# Reshaping a helical minibinder against a PTS IIB subunit

The target is subunit IIB of a PTS sugar transporter from Erysipelotrichaceae: MNFTLARVDERLAHGQIITSWTKYLGVSTIWIVDDQICKDDFMKQVLQLSAPSGIKIEIYSVQQAVDKAEQEKDSSAKVLLLFKRIQYVLDAVKQGLDIKEVNLGNLGSLAGRKSISKNVNLNPAEIEMVKELMEKGLTVYLQMLYTDSKVDIKNMI

The starting design is a 65-residue minibinder: DSEEREYLERRLRQLEDVLRRVREYLRRLEEEGDEEKASDIRMMRFAREDIEEKIRKIERKLAEL

Here is the predicted structure of the unmutated complex.
């Protein structure tokens, strides 16, 4: 399985930004990895119906995504991994998902969060999750648009 | 063509039904004012906009048939 991008974006697969990423990367499959959404038939229907044209949306729990990635580890199929929350990235890595970096694309204002950049706000618990990811060897970087420079978050937290 | 029209009309009804449910979801959560749901509300607002755009595109295609 080729995870061409692993991205945290609270908008998930909506809007022009994710469409631009899929075109830039040459990806036609998005995995949305979220333990709550995978059990919510209404939310799954919304995500499938609002999906960008030509993009297949697959929705998995963390465990399902890890299991499927292992089953298909020899596949060269290209997938964009999307997470709504940093916690699910950490959970997936702890369960053995083989990714080396994660893009923090959009995490909006919310009570208890502070601004790290224009598009990324984190609370103390989320900052500790990012630090734990870095301790596990992942690069965590900020990049809203594919045309922006990558900015390693270690310089901002 | 009649097959294309039938397909687009079915797609339109499906999108309109989901849009109605998305709007009700937003109305309820916005009235509740729960700060913990702010992220969900923002995501669903984007979903609403995407569904609305898909509807407009289908309506334009139907008008051309």
């Amino acid at each position: 399985m080729n995870f061409t991008l692993a991205r945290v974006d609270e908008r998930l697969a909506h809007g022009q930004i994710i469409t631009s990423w899929t075109k830039y990367l040459g990806v036609s499959t998005i995995w949305i990895v979220d333990d709550q959404i995978c059990k919510d038939d209404f939310m799954k229907q919304v995500l499938q119906l609002s999906a960008p044209s030509g993009i297949k949306i697959e929705i998995y729990s963390v465990q399902q995504a890890v299991d499927k990635a292992e089953q298909e580890k020899d596949s060269s199929a290209k997938v964009l991994l999307l997470f709504k929350r940093i916690q699910y990235v950490l959970d997936a890595v702890k369960q053995g998902l083989d990714i080396k970096e994660v893009n923090l694309g959009n995490l909006g204002s919310l009570a208890g969060r502070k601004s790290i950049s224009k598009n990324v706000n984190l609370n103390p618990a989320e900052i500790e999750m990012v630090k734990e990811l870095m301790e596990k060897g992942l690069t965590v970087y900020l990049q809203m648009l594919y045309t922006d420079s990558k900015v390693d978050i270690k310089n901002m937290i | 063509d009649s097959e294309e029209r039938e397909y687009l009309e079915r797609r339109l009804r499906q999108l309109e039904d989901v849009l109605r449910r998305v709007r009700e979801y937003l109305r309820r959560l916005e009235e509740e004012g729960d700060e913990e749901k702010a992220s969900d509300i923002r995501m669903m607002r984007f979903a609403r906009e995407d569904i609305e755009e898909k509807i407009r595109k289908i309506e334009r295609k139907l008008a051309e048939l």

On the target, the site combines a largely greasy helical face (Phe42, Met43, Gln45, Val46, Leu49, Ser50) with a more polar region (Glu10 to Gly15, Lys84, Gly108 to Leu110). Binder helix 1 lies against the helical face, while helix 2 spans both regions.

Every structure and binding verdict here comes from computation rather than experiment. Each step mutates the baseline, the best design so far, and only mutations from an improving step are carried forward. Below, target residues are labelled as such, and all others belong to the binder.

## Val22→Ile + Glu35→Lys + Asp40→Tyr + Ala47→Gly

The resulting interface is likely worse than the baseline's. On helix 2, Tyr40 trades a salt bridge with target Lys84 for broader packing and a hydrogen bond to target Asp34, while Gly47 lacks the methyl that rested on target His14. Ile22 keeps valine's partners, and Lys35 finds none. No single cause can be separated out.

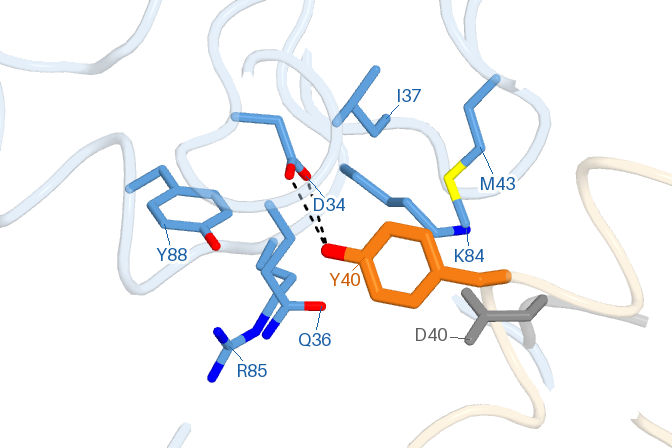
Asp40→Tyr near target Asp34 and Lys84, with the old side chain gray, the new one orange and target residues blue. Throughout, dashed lines are the polar contacts of just the one model drawn; a bond that most other predictions lack is treated as absent in the text.

## Glu35→Pro + Ser39→Thr + Phe46→Tyr + Asp50→Ser

These mutations yield a binder predicted to grip less firmly. Ser50 gives up target His14 and the hydrogen bond to target Gly15's backbone, which Tyr46 takes over while leaving target Arg11. Thr39 loses the bond to target Lys84, and Arg42 its salt bridge to target Glu10, so a disturbed polar network may be responsible.

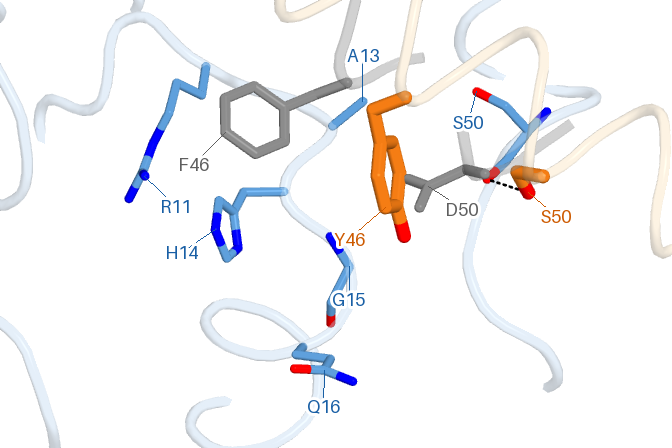
Phe46→Tyr and Asp50→Ser beside target Arg11, His14, Gly15 and Ser50.

## Val18→Ile + Ala38→Ile

The short version: likely better binding. On helix 1, Ile18 keeps target Val46 and Leu49 and reaches target Phe42 in place of Gln45. On helix 2, Ile38 packs against target Leu110, which alanine only grazed. The added hydrophobic contact plausibly outweighs the loss of Arg42's salt bridge to target Glu10. This pair becomes the baseline.

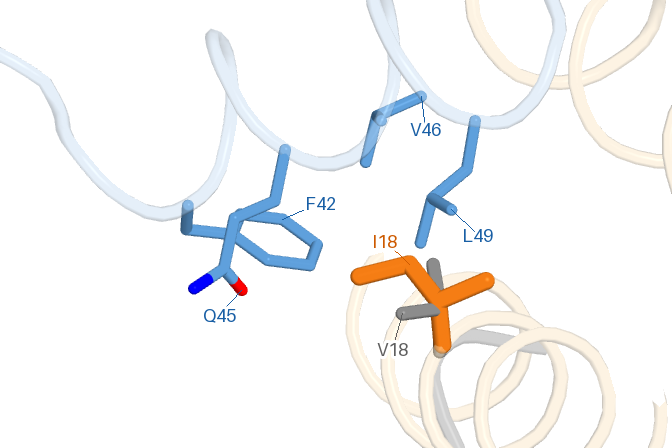
Val18→Ile against target Phe42, Gln45, Val46 and Leu49.

## Ile18→Leu + Ala47→Gly

Grafting these onto the baseline leaves its predicted grip about unchanged. Leu18, just as greasy, covers the same patch plus target Gln45, while Gly47 only brushes target His14. Some neighboring packing disappears, Leu15's against target Leu49 included, without evident cost.

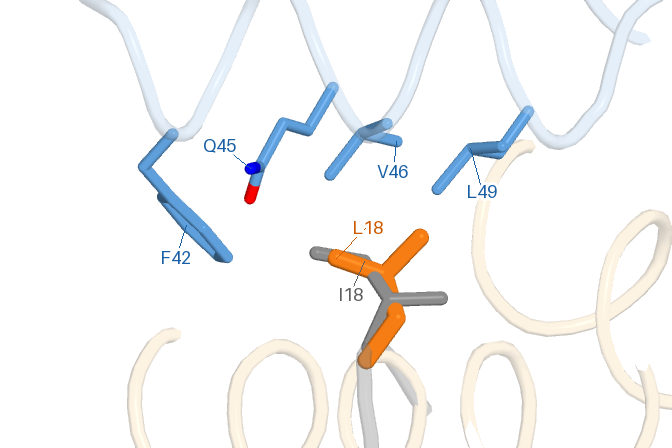
Ile18→Leu against target Phe42, Gln45, Val46 and Leu49.

## Glu35→Ile + Phe46→Ser + Asp50→Thr + Lys54→Trp

In silico, this looks like a downgrade. Trp54 keeps target Ser50 but loses target Leu49 and the hydrogen bond to target Ala51's backbone. Thr50 still bonds to target Gly15 but leaves target His14. Ser46 offers target Arg11 and His14 much less surface than a ring does, which may also matter.

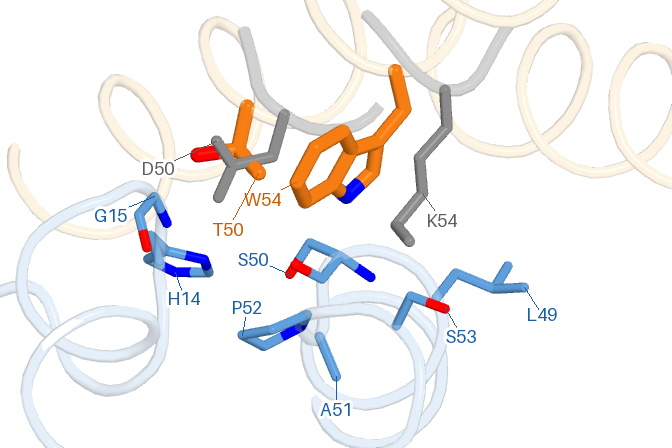
Lys54→Trp and Asp50→Thr near target His14, Gly15 and Leu49 to Ser53.

## Asp40→Pro + Asp50→Ser

This variant may well bind far less tightly than the baseline. Both the salt bridge to target Lys84 and the hydrogen bond to target Gly15 vanish. Proline cannot donate a backbone hydrogen bond and probably distorts helix 2; even Ile18, on the other helix, loses target Phe42 and Val46.

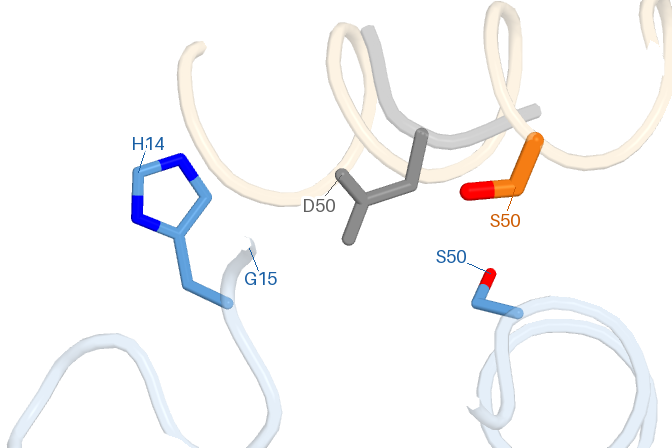
Asp50→Ser near target His14, Gly15 and Ser50.

## Ile38→Leu + Ser39→Asp

The modelled interface is about as good as the baseline's. Asp39 forms salt bridges with target Lys84 and Arg85 but sits near the like-charged target Glu10, and Leu38 scarcely reaches target Leu110. Arg42 regains its bridge to target Glu10. Gains and losses appear to cancel.

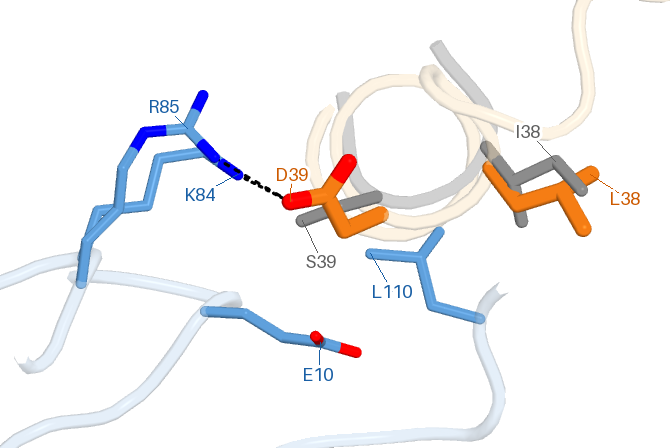
Ser39→Asp and Ile38→Leu among target Glu10, Lys84, Arg85 and Leu110.

## Asp17→His + Glu32→Ala + Ser39→Glu + Phe46→Tyr

Together these give a binder expected to hold less firmly. Glu39 drops the bond to target Lys84 and pairs with target Arg85 and Arg113, again close to target Glu10. Tyr46 keeps phenylalanine's partners, and positions 17 and 32 remain off the interface. The contacts do not clearly explain the decline.

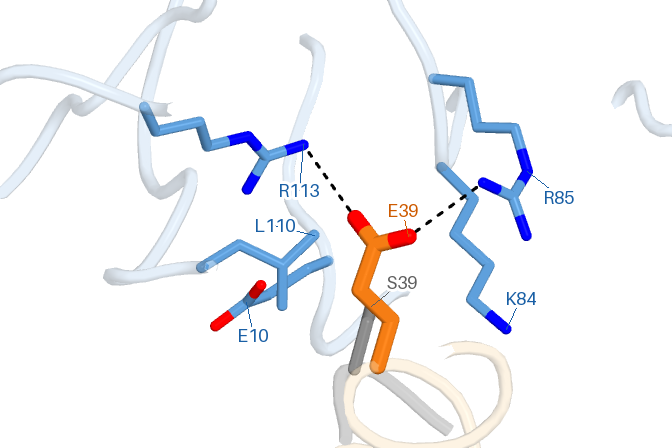
Ser39→Glu among target Glu10, Lys84, Arg85 and Arg113.

## Gln14→Ser + Ile38→Trp + Ser39→Arg + Phe46→Asp

In brief: likely much worse binding. Arg39 bridges to target Glu10 but crowds the positive target Arg85 and Arg113, so this mixed pocket offers repulsion to either charge. Trp38 hardly meets target Leu110, and Asp46 exchanges aromatic packing for a salt bridge to target Arg11. The new ion pairs apparently cannot repay the lost packing.

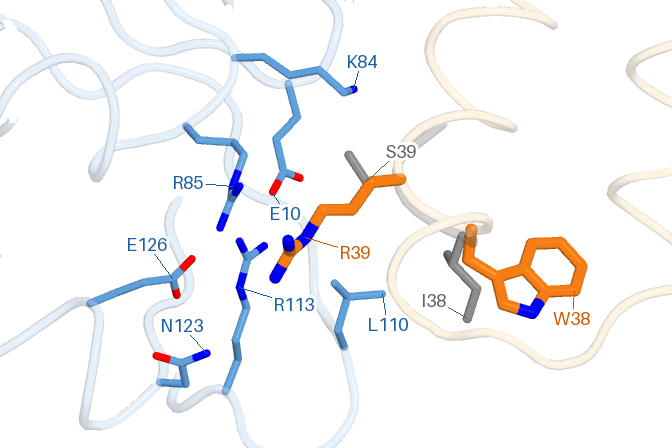
Ser39→Arg and Ile38→Trp near target Glu10, Arg85, Leu110 and Arg113.

## Asp40→Met + Ala47→Pro

Adding this pair greatly loosens the predicted grip. Met40 swaps the target Lys84 salt bridge for packing on target Met43, and Pro47 moves from target His14 to Val46. A mid-helix proline probably bends helix 2, consistent with Ile18 and Ile38 both losing hydrophobic contacts farther away.

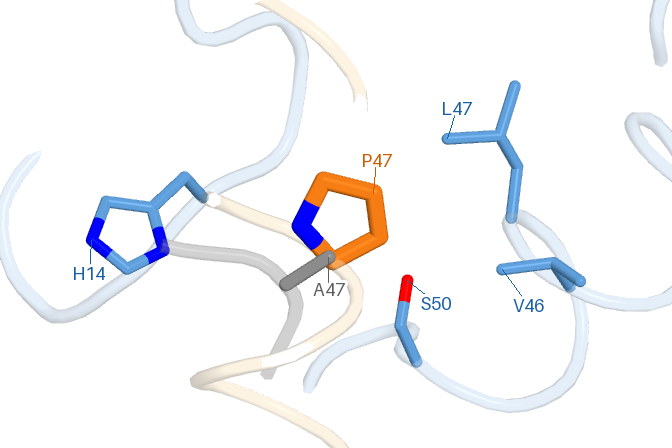
Ala47→Pro near target His14, Val46, Leu47 and Ser50.

## Leu15→Ala + Ile51→Leu

The computation points to a downgrade. Ala15, on helix 1, is too short to pack properly against target Leu49. Leu51 and Gln14 now touch that residue, but Ile18 slips off target Phe42, suggesting a less snug fit along the target helix.

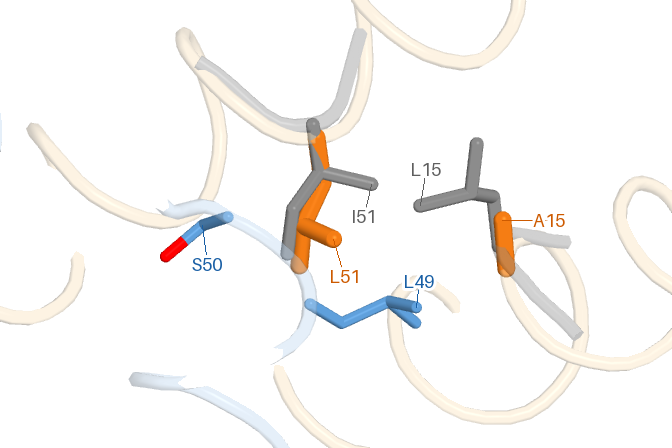
Ile51→Leu and Leu15→Ala around target Leu49 and Ser50.

## Ile18→Phe + Arg21→Asn + Met44→Leu + Asp50→Thr

Predicted binding is far weaker than the baseline's. Phe18 still covers its patch, but the shorter Asn21 loses target Gln45 and nearly leaves target Phe42. Leu44 retains only target Val46, where flexible methionine also reached target Phe42 and Met43. Thr50 loses target His14 and Gly15, so both halves of the site appear to suffer.

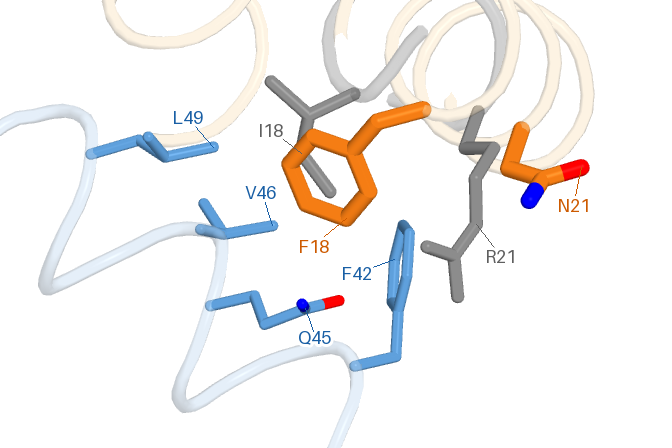
Ile18→Phe and Arg21→Asn against target Phe42, Gln45, Val46 and Leu49.

## Ile18→Leu + Arg21→Tyr + Asp50→Asn + Lys54→Arg

The modelled interface is much worse than the baseline's. Hydrogen bonds go at several points: Tyr21 loses target Gln45, Asn50 loses target Gly15, and Arg54 merely skims target Leu49 to Ala51. Leu18 and Val22 also leave target Phe42. These losses probably add up.

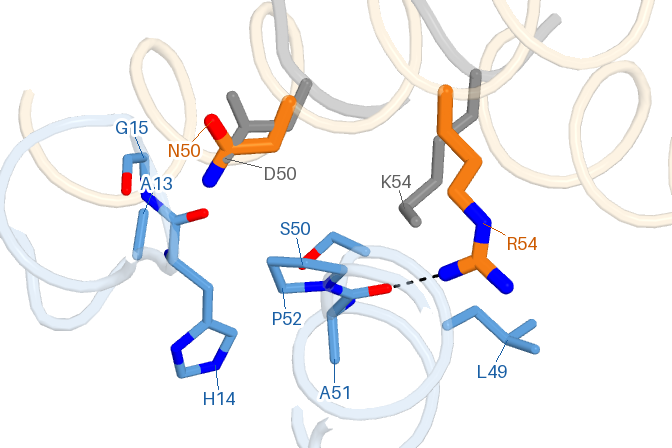
Lys54→Arg and Asp50→Asn near target His14, Gly15 and Leu49 to Pro52.

## Arg21→Lys + Ile38→Leu

This pair yields a binder predicted to grip about as firmly. Lys21 still lays its long aliphatic stem on target Phe42, and Leu38 packs on target Leu110. The hydrogen bond to target Gln45 disappears with little apparent cost, suggesting it is dispensable.

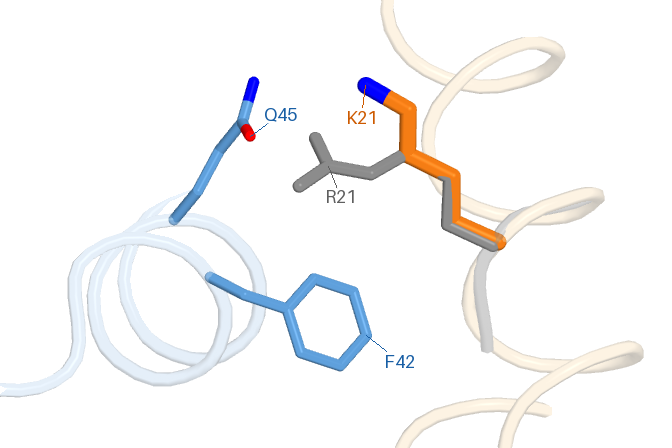
Arg21→Lys beside target Phe42 and Gln45.

## Leu15→Lys + Tyr25→Trp + Ile38→Arg + Lys54→Val

The short version: likely worse binding. Val54 has no polar group to bond with target Ala51's backbone and leaves the interface. Lys15 replaces greasy packing on target Leu49 with a backbone hydrogen bond, while Trp25 and Arg38 keep their predecessors' partners. Poorer coverage around target Leu49 is a plausible cause.

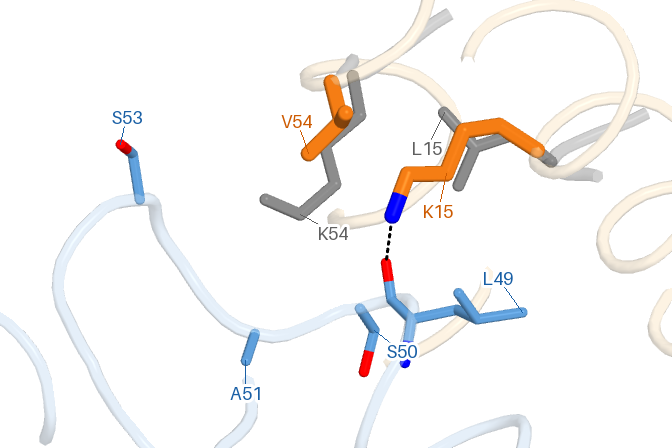
Lys54→Val and Leu15→Lys near target Leu49, Ser50 and Ala51.

## Val22→Ala + Tyr25→Trp + Ser39→Thr + Lys54→Asn

Grafting these on improves the predicted grip. Asn54's amide hydrogen-bonds to the backbone of target Leu49 and Ala51, where the target helix ends. Trp25 spans target Phe42 and Met43, perhaps helped by room from the smaller Ala22, which largely withdraws. Thr39 keeps the bond to target Lys84 and adds packing on target Glu10 and Leu110.

Trp25 and Thr39 each appeared in a losing set earlier, so the credit belongs to the combination, which becomes the baseline.

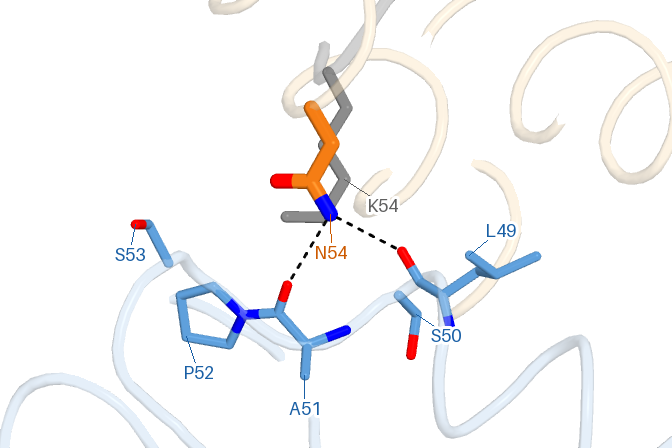
Lys54→Asn beside target Leu49, Ser50 and Ala51.

## Arg11→Lys + Ile18→Leu + Ala22→Glu + Arg42→Gln

In silico, this comes out as a downgrade. Gln42 loses arginine's hydrogen bond to target Ser109's backbone, and Thr39 leaves target Leu110. Lys11, Leu18 and Glu22 keep their contacts, although Glu22 puts a charge near the greasy target Phe42. Either the lost bond or that charge could be responsible.

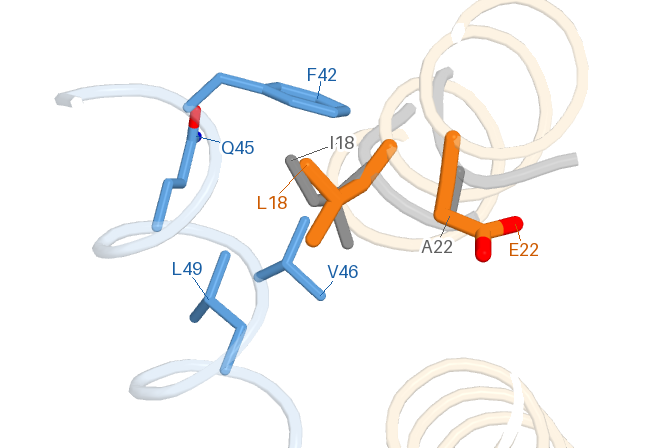
Ile18→Leu and Ala22→Glu against target Phe42, Gln45, Val46 and Leu49.

## Asp40→Thr + Phe46→Tyr

This variant may well bind as tightly as the baseline. Tyr46 packs on target Arg11 and His14 just as phenylalanine does. Thr40 gives up the target Lys84 salt bridge and packs on target Met43, so that ion pair seems replaceable.

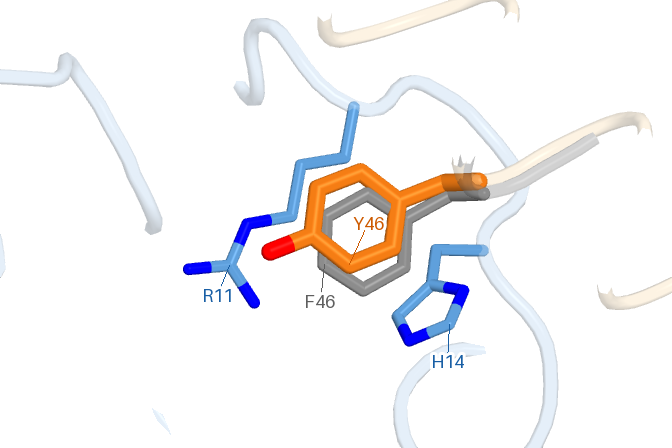
Phe46→Tyr against target Arg11 and His14.

## Leu15→Trp + Ala47→Leu

The resulting interface is likely far worse than the baseline's. Trp15 stays on target Leu49, and Leu47 presses into target Val46 and Leu47, where alanine made only glancing contact with the target. Meanwhile Ile18 loses target Phe42, and Asp50 and Ile51 lose target Ser50. The extra bulk may wedge the surfaces apart.

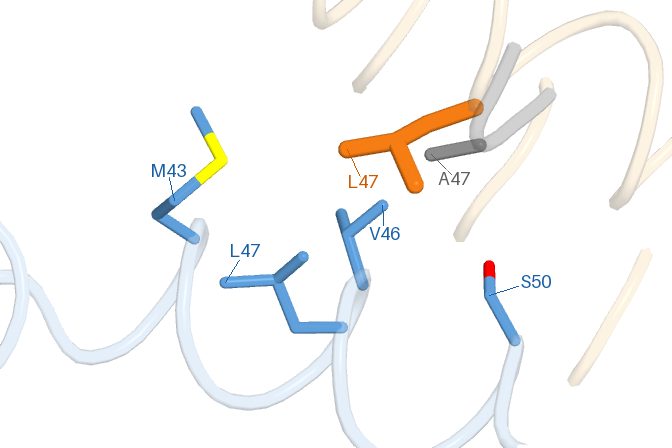
Ala47→Leu against target Met43, Val46, Leu47 and Ser50.

## Val18→Ile + Val22→Ala + Tyr25→Trp + Ala38→Ile + Ser39→Thr + Lys54→Asn

The best design overall carries these six mutations. It is predicted to bind far better than the start, with a confidently modelled interface.

Its sequence is: DSEEREYLERRLRQLEDILRRAREWLRRLEEEGDEEKITDIRMMRFAREDIEENIRKIERKLAEL

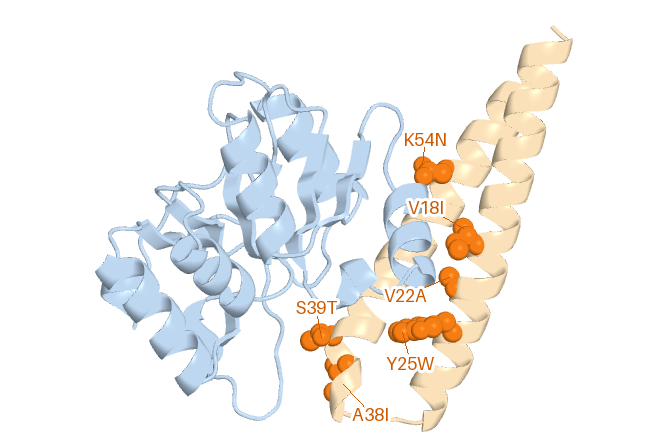
The final complex, with the target pale blue, the binder pale orange and side chains that differ from the start as orange spheres.

## What this target wants

The predictions favor close hydrophobic coverage of the target helix: leucine at binder position 15, isoleucine or leucine at 18, a long arginine or lysine at 21, tryptophan at 25 paired with alanine at 22, and methionine at 44.

Along helix 2, they favor isoleucine or leucine at 38 for target Leu110, a small hydroxyl side chain at 39 for target Lys84, and phenylalanine or tyrosine at 46 for target Arg11 and His14. Met43 and Ile51 also pack in the interface, though Met43 is never varied. Arg42, Asp50 and Asn54 supply hydrogen bonds to the target backbone, and every set that replaces Asp50 fares worse. Position 40 accepts aspartate or threonine.

The predictions disfavor proline within helix 2, anything larger than alanine at 47, long charged side chains at 39, and hydrophobic ones at 54. Since every step combines mutations, these preferences are inferences from recurring patterns.